# A nanobody at the strand and loop face of a DUF480 protein

A histidine lies on one of the target's strands, just before a loop that runs through leucine, phenylalanine, alanine and aspartate. This patch of a bacterial DUF480 domain-containing protein was the site addressed by a nanobody (VHH). All structures and binding effects described here were computed, and none was measured.

Target sequence: KFAHRFCNTEFGNLQLTEQQRAIICLMLLRGPQTPGELRTRSNRLAEFNNVTEVESALNALISAEHVIKHPREPGKRESRYSHLFADPQSAI

Starting nanobody: QVQLVESGGGLVQPGRSLRLSCAASGYLARYPYAAWYRQAPGKQRELVASIYRGYGAYYADSVKGRFTISRDNGKNTVYLQMNSLKPEDTAVYYCNVGGPRYWGQGTQVTVSS

In silico complex, binder last:
């Protein structure tokens, strides 16, 4: 809720696509996530036709240095990804 | 003012240790990602270690097992403990938060006889 409102107002000047914004918002709300989790959780925020579109948006965000990819944990199929922004301040 | 201030660099002999500190001003502590990079003369800046709050740390292969990144939750400070230093660790070390956003001025580490 707070992070959703934050993403709708605070990232407009970064020229993020709707898909990219959704990814950042989900990371602010829930922390590190896999591409599969991001796709499943994004259905009200943006359209992804498949996990490959999520991965493409993540790669663009990594190239723009807004997201990092964590090393894949032993026994896991996918890596988790995290945002590189400041955590929201709760002063308001 | 908002800034990152590195300290702890110096000249040391091979095999010795140094601890680098990076103090972050107020709101820079809200960044969950912090990293140490280094740049030797004539080389590209390279990631040495990073830490993500609540998740863990990453190390470049060249320093794994010798360097440890850590973060003091209450002091807004990121540390790089550098053990078993080698001449190839000679570089300017930079503290970084927020990906491209905030960089310190750098601190020189020189490992030489």
């Amino acid at each position: 809720k707070f992070a959703h409102r934050f993403c709708n107002t605070e990232f407009g000047n970064l020229q993020l696509t709707e898909q990219q914004r959704a990814i950042i918002c989900l990371m602010l709300l829930r922390g590190p996530q896999t591409p599969g989790e991001l796709r499943t959780r994004s259905n009200r925020l943006a359209e992804f036709n498949n996990v490959t579109e999520v991965e493409s948006a993540l790669n663009a965000l990594i190239s723009a240095e807004h997201v990092i990819k964590h090393p894949r944990e032993p026994g896991k199929r996918e890596s988790r990804y995290s945002h590189l922004f400041a955590d929201p301040q709760s002063a308001i | 003012q908002v800034q990152l201030v590195e300290s702890g660099g110096g000249l040391v002999q091979p095999g010795r240790s140094l601890r680098l500190s990076c103090a972050a001003s107020g709101y820079l502590a809200r960044y969950p990602y912090a990293a140490w990079y280094r740049q030797a003369p004539g080389k590209q800046r390279e990631l040495v270690a990073s830490i993500y709050r609540g998740y863990g740390a990453y190390y470049a292969d060249s320093v794994k097992g010798r360097f440890t990144i850590s973060r003091d939750n209450g002091k807004n400070t990121v540390y790089l403990q550098m053990n078993s230093l080698k001449p190839e660790d000679t570089a300017v070390y930079y503290c970084n938060v927020g990906g491209p956003r905030y960089w310190g001025q750098g601190t020189q580490v020189t490992v030489s006889s």

Residues are numbered sequentially along each chain, without an antibody numbering scheme. Each variant was built on, and compared with, the reference: the best design up to that point, initially the starting nanobody.

## CDR1 and CDR2 along the target's strands

With Y33S and Y52F included, the nanobody was predicted to fall far short of the reference. Its Tyr33 had rested on target Ile68 and Leu84, while its Tyr52 met Ile68, His70 and Ser82 and hydrogen-bonded to the His83 backbone. The variant had no reliable pose. Losing a ring at 33 or a hydroxyl at 52 could have been responsible.

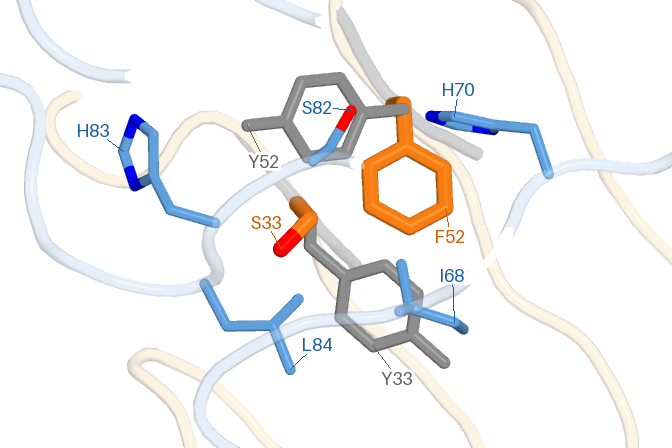
Y33S and Y52F near target Ile68, His83 and Leu84, with old side chains gray, new ones orange and target residues blue. Here and below, any dashes link polar atoms that lie close in one sampled model; the description keeps to bonds found in a majority of the models.

The predicted effect of P32S and Y52W on binding was severely detrimental. Binder Pro32 had lain against target His83 and Asp87, and no trustworthy placement emerged for the variant. Serine may have loosened CDR1, while tryptophan brought more bulk and no hydroxyl to position 52.

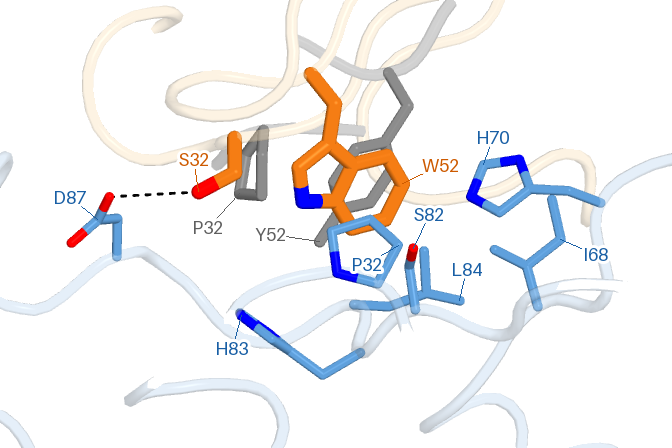
P32S and Y52W beside target His70, His83 and Asp87.

Modelled binding by the R30Q and Y55H variant trailed that of the reference. Binder Arg30 had touched target Ala86 and Gln89 and hydrogen-bonded to the Asp87 backbone. Binder Tyr55 had contacted target Pro32, His70 and Arg80 and hydrogen-bonded to Glu73. The new pose was uncertain, though the shorter histidine might not have reached that glutamate.

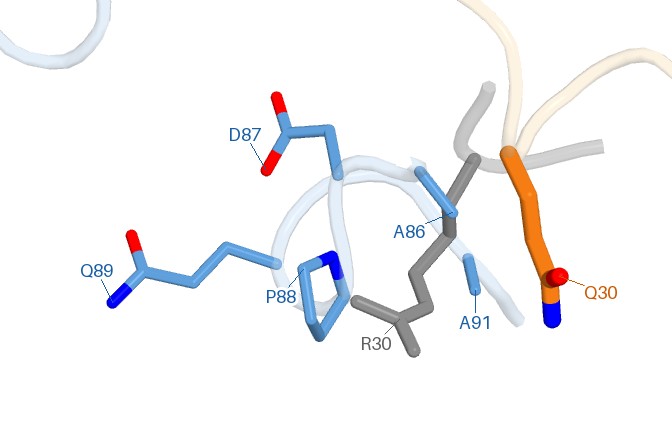
R30Q near target Ala86, Asp87 and Gln89.

Mutated by R30L and Y52K, the nanobody was expected to bind far less strongly. It could not be placed with confidence. Leucine removed the charge at 30, and lysine put a flexible cation where a ring had met target Ile68 and His70, plausibly a poor exchange.

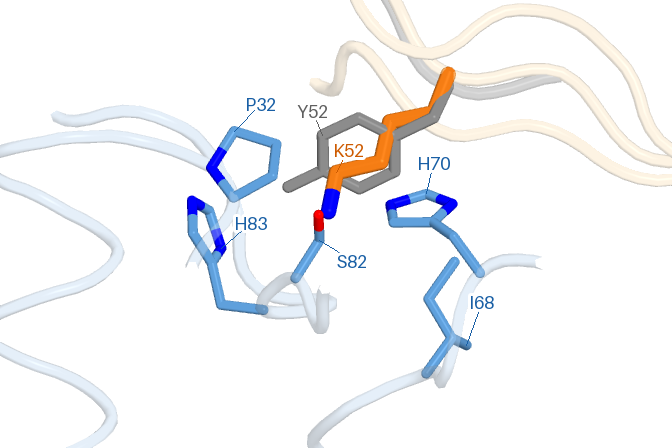
Y52K laid onto the earlier pose, beside target Ile68, His70 and His83.

Once P32D and Y55T were introduced, the computed interaction weakened sharply, and the pose was unresolved. Aspartate at 32 might have been repelled by target Asp87, and threonine was probably too short to span target Pro32 and Glu73 as tyrosine had.

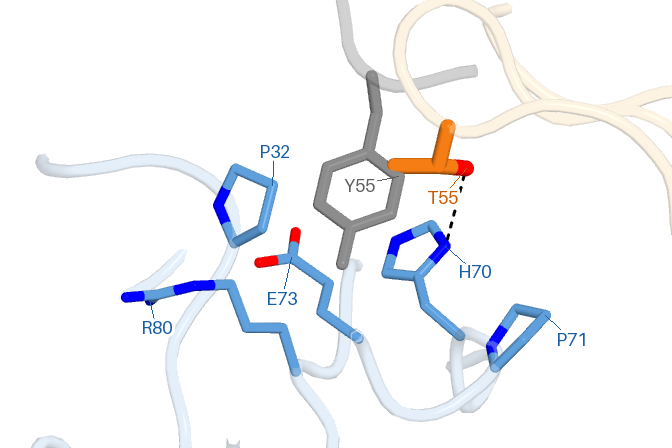
Y55T near target Pro32, His70, Glu73 and Arg80.

## The CDR loops around target Glu65 and Asp87

Carrying Y52N and R101Y, the nanobody was predicted to underperform the reference badly. Binder Arg101 had hydrogen-bonded to target His66 and the Leu84 backbone and leaned on Phe85. With no dependable pose, the ring lost at 52 could not be weighed against the ring added at 101.

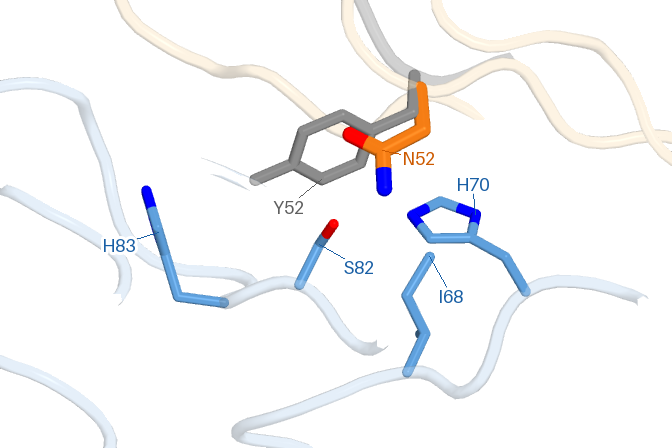
Y52N laid onto the earlier pose, near target Ile68, His70 and His83.

The computed effect of R53P and P100N was strongly unfavorable. Binder Arg53 had formed a salt bridge with target Asp87, and binder Pro100 had sat against Glu65. The variant's placement was unclear, but proline cannot form that bridge, and both mutations could have reshaped their loops.

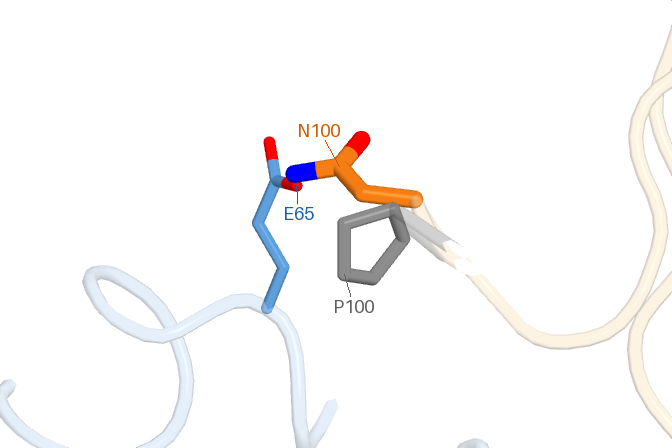
P100N laid onto the earlier pose, beside target Glu65.

Predicted binding by the R30S and Y55G variant lagged far behind the reference. No credible pose was found. Serine offered less surface to target Ala86 and Gln89, and glycine left no side chain to meet Pro32, His70, Glu73 or Arg80.

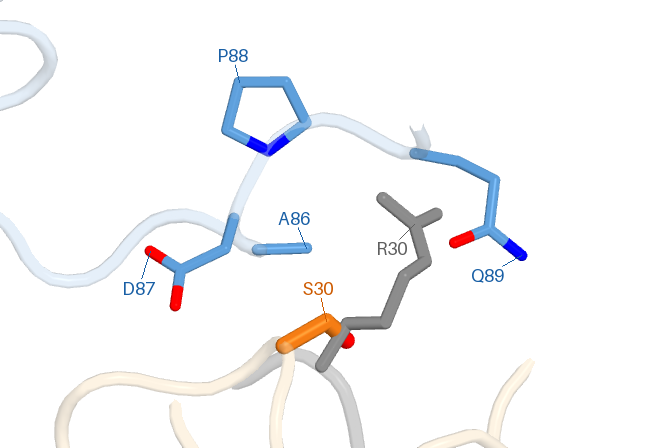
R30S laid onto the earlier pose, near target Ala86, Asp87 and Gln89.

Given Y59D and R101K, the nanobody was predicted to bind more strongly, and this variant became the reference. Position 59 had no lasting target contact before or after, and Lys101 kept none of the arginine's contacts with target His66, Leu84 and Phe85. The contacts did not explain the gain, though they suggested that Arg101 was dispensable.

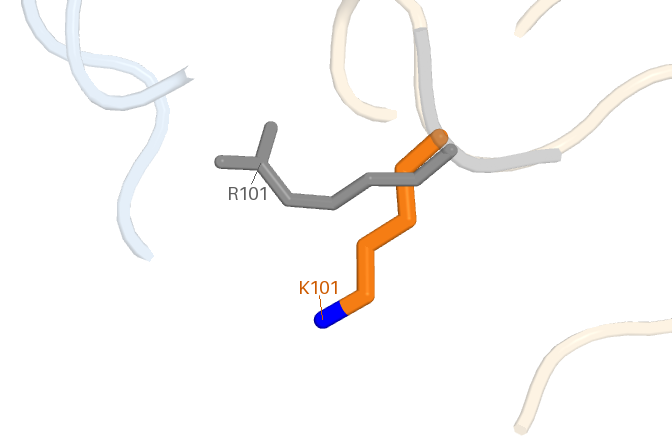
R101K with the old binder laid onto the new pose, and no target residue close enough to be drawn.

## CDR2 and CDR3 near target Arg80 and Leu84

After Y55R and G99M were introduced, the modelled interaction became much weaker, with no settled pose. Arginine at 55 could in principle pair with target Glu73, but it would also approach the like-charged Arg80. Binder Gly99 had only grazed target Leu84, and methionine may have been too large there.

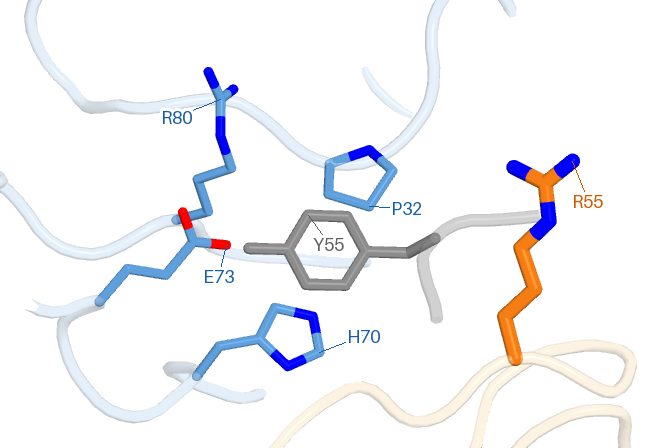
Y55R laid onto the earlier pose, near target His70, Glu73 and Arg80.

With Y52I and Y55S in place, the nanobody was expected to perform far below the reference. Binder Tyr52 by then lay against target Pro32, His70 and Ser82, still bonded to the His83 backbone. The variant's pose was unreliable, perhaps because both rings covering target Pro32 and His70 were gone.

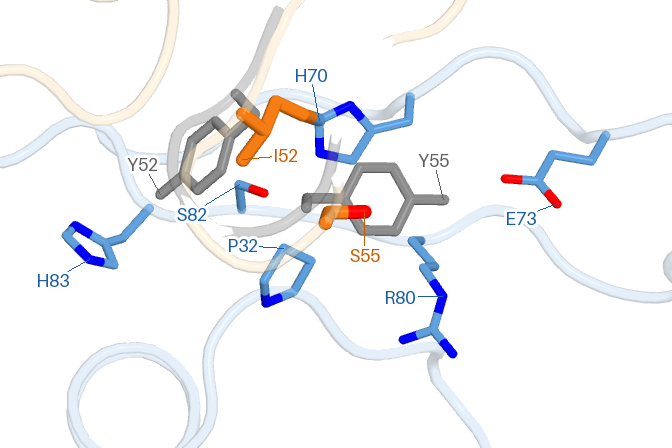
Y52I and Y55S near target Pro32, His70, Glu73 and His83.

The effect of Y55R and Y58L on predicted binding was very damaging. Binder Tyr58 had rested on target Pro71, and the variant could not be positioned reliably. Arginine at 55 had now appeared in two poor variants, which cast suspicion on it without clearing the leucine.

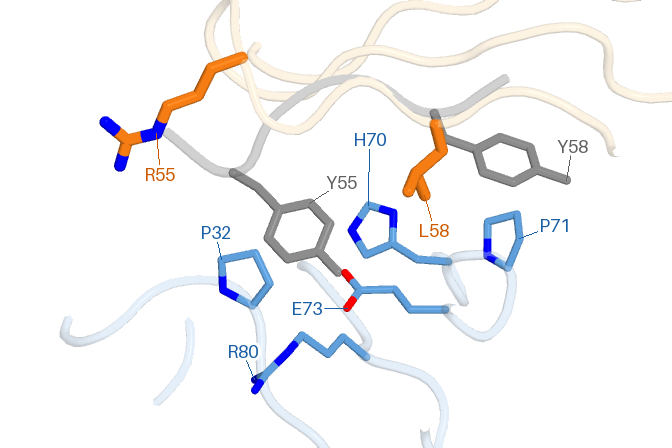
Y55R and Y58L laid onto the earlier pose, near target Pro71, Glu73 and Arg80.

Computed binding by the G54N and P100R variant fell well below the reference, by a large margin. Binder Gly54 had made no persistent contact, and Pro100 had touched target Glu65. Arginine might have complemented that acid, but no convincing pose appeared. Glycine and proline may both have mattered for loop shape.

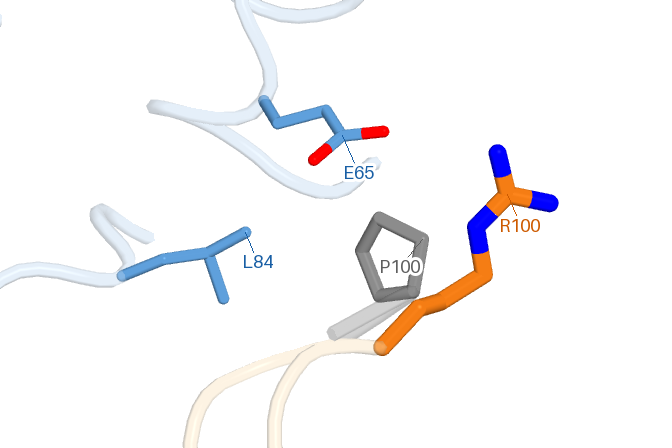
P100R near target Glu65 and Leu84.

Mutated by Y58F and G99S, the nanobody was predicted to bind more tightly, and it became the new reference. Where glycine had only brushed target Leu84, Ser99 hydrogen-bonded to His66, nestled against His66, Leu84 and Phe85, and made a backbone-to-backbone bond with Leu84. Phe58 lost the contact with target Pro71.

Elsewhere, binder Tyr52 traded target Pro32 for Ile68 and Leu84, Lys101 reached Glu65, and Tyr55 let go of Glu73 and Arg80. A small polar residue anchoring CDR3 was a plausible source of the gain, although neither mutation was tested alone.

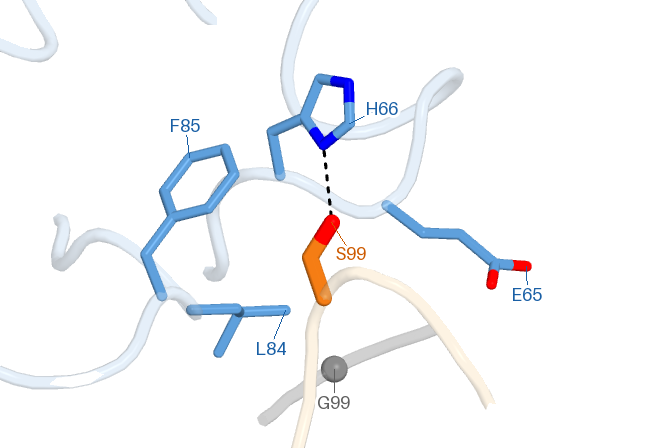
G99S near target Glu65, His66, Leu84 and Phe85, with the old binder laid onto the new pose.

## CDR1 and CDR3 along the target's Leu84 to Ala91 stretch

Once R30Y and G98L were introduced, the predicted interaction weakened greatly. Binder Arg30 had still engaged target Ala86, Asp87 and Gln89, while Gly98 had just skimmed Leu84. The pose was too uncertain to interpret, but either new side chain could have crowded this stretch.

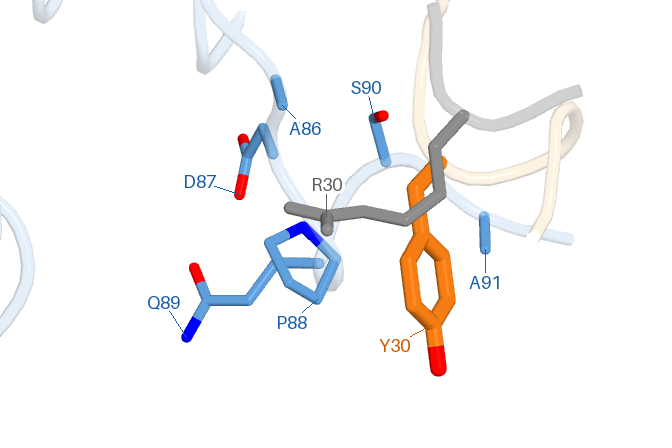
R30Y near target Ala86, Asp87, Gln89 and Ser90.

With R30V and Y33T included, the nanobody was predicted to outbind the reference by a wide margin, and it took over as the reference. The pose shifted. Val30 gave up the arginine's contacts with target Ala86 and Gln89, kept the backbone-to-backbone bond with Asp87, and bonded through its backbone to Ser90. Thr33 left target Ile68, stayed against Leu84 and hydrogen-bonded to the His83 backbone.

Binder Ala29 gained target Ser90 and Ala91, and Tyr31 gained Phe85, while Tyr52 lost Ile68, His70 and its bond to the His83 backbone. The compact, beta-branched pair may have let CDR1 settle closer. Small size alone was no guarantee, since serine at either position had appeared in poor variants, albeit alongside CDR2 mutations.

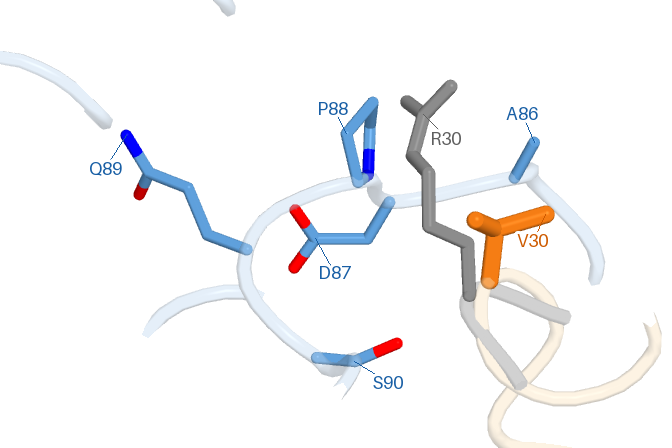
R30V beside target Ala86, Asp87, Gln89 and Ser90.

## The whole interface

The best design overall carried R30V, Y33T, Y58F, Y59D, G99S and R101K. It was predicted to bind far better than the starting nanobody, with a confidently modelled interface.

Final nanobody: QVQLVESGGGLVQPGRSLRLSCAASGYLAVYPTAAWYRQAPGKQRELVASIYRGYGAFDADSVKGRFTISRDNGKNTVYLQMNSLKPEDTAVYYCNVGSPKYWGQGTQVTVSS

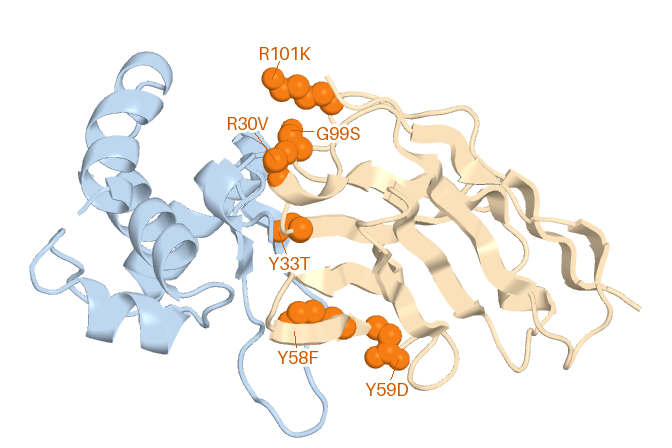
The final complex, with the target pale blue, the binder pale orange and side chains that differ from the start as orange spheres.

The predictions favored close backbone contact along the target's His83 to Ala91 stretch. In the final model, binder Ala29 and Val30 supplied backbone hydrogen bonds there, Tyr31 covered Phe85 and Ala86, and Pro32 met His83 and Ser90. Small hydroxyl-bearing residues suited positions 33 and 99, with Thr33 bonding to the target's His83 backbone and Ser99 to the backbones of Glu65 and Leu84.

In CDR2, the predictions favored aromatic rings. Tyr52 lay against target Gly31, Pro32 and Ser82 and hydrogen-bonded to His83. Tyr55 again bonded to target Glu73, and also to Arg80, while Phe58 now contacted His70, Pro71, Glu73 and Arg80.

The predictions disfavored every variant that replaced binder Tyr52, Tyr55, Pro32 or Pro100, put bulk at 98 or 99, or changed Arg53 or Gly54. Because mutations always came in pairs, these are cautions about combinations, firmest for the two repeatedly replaced tyrosines.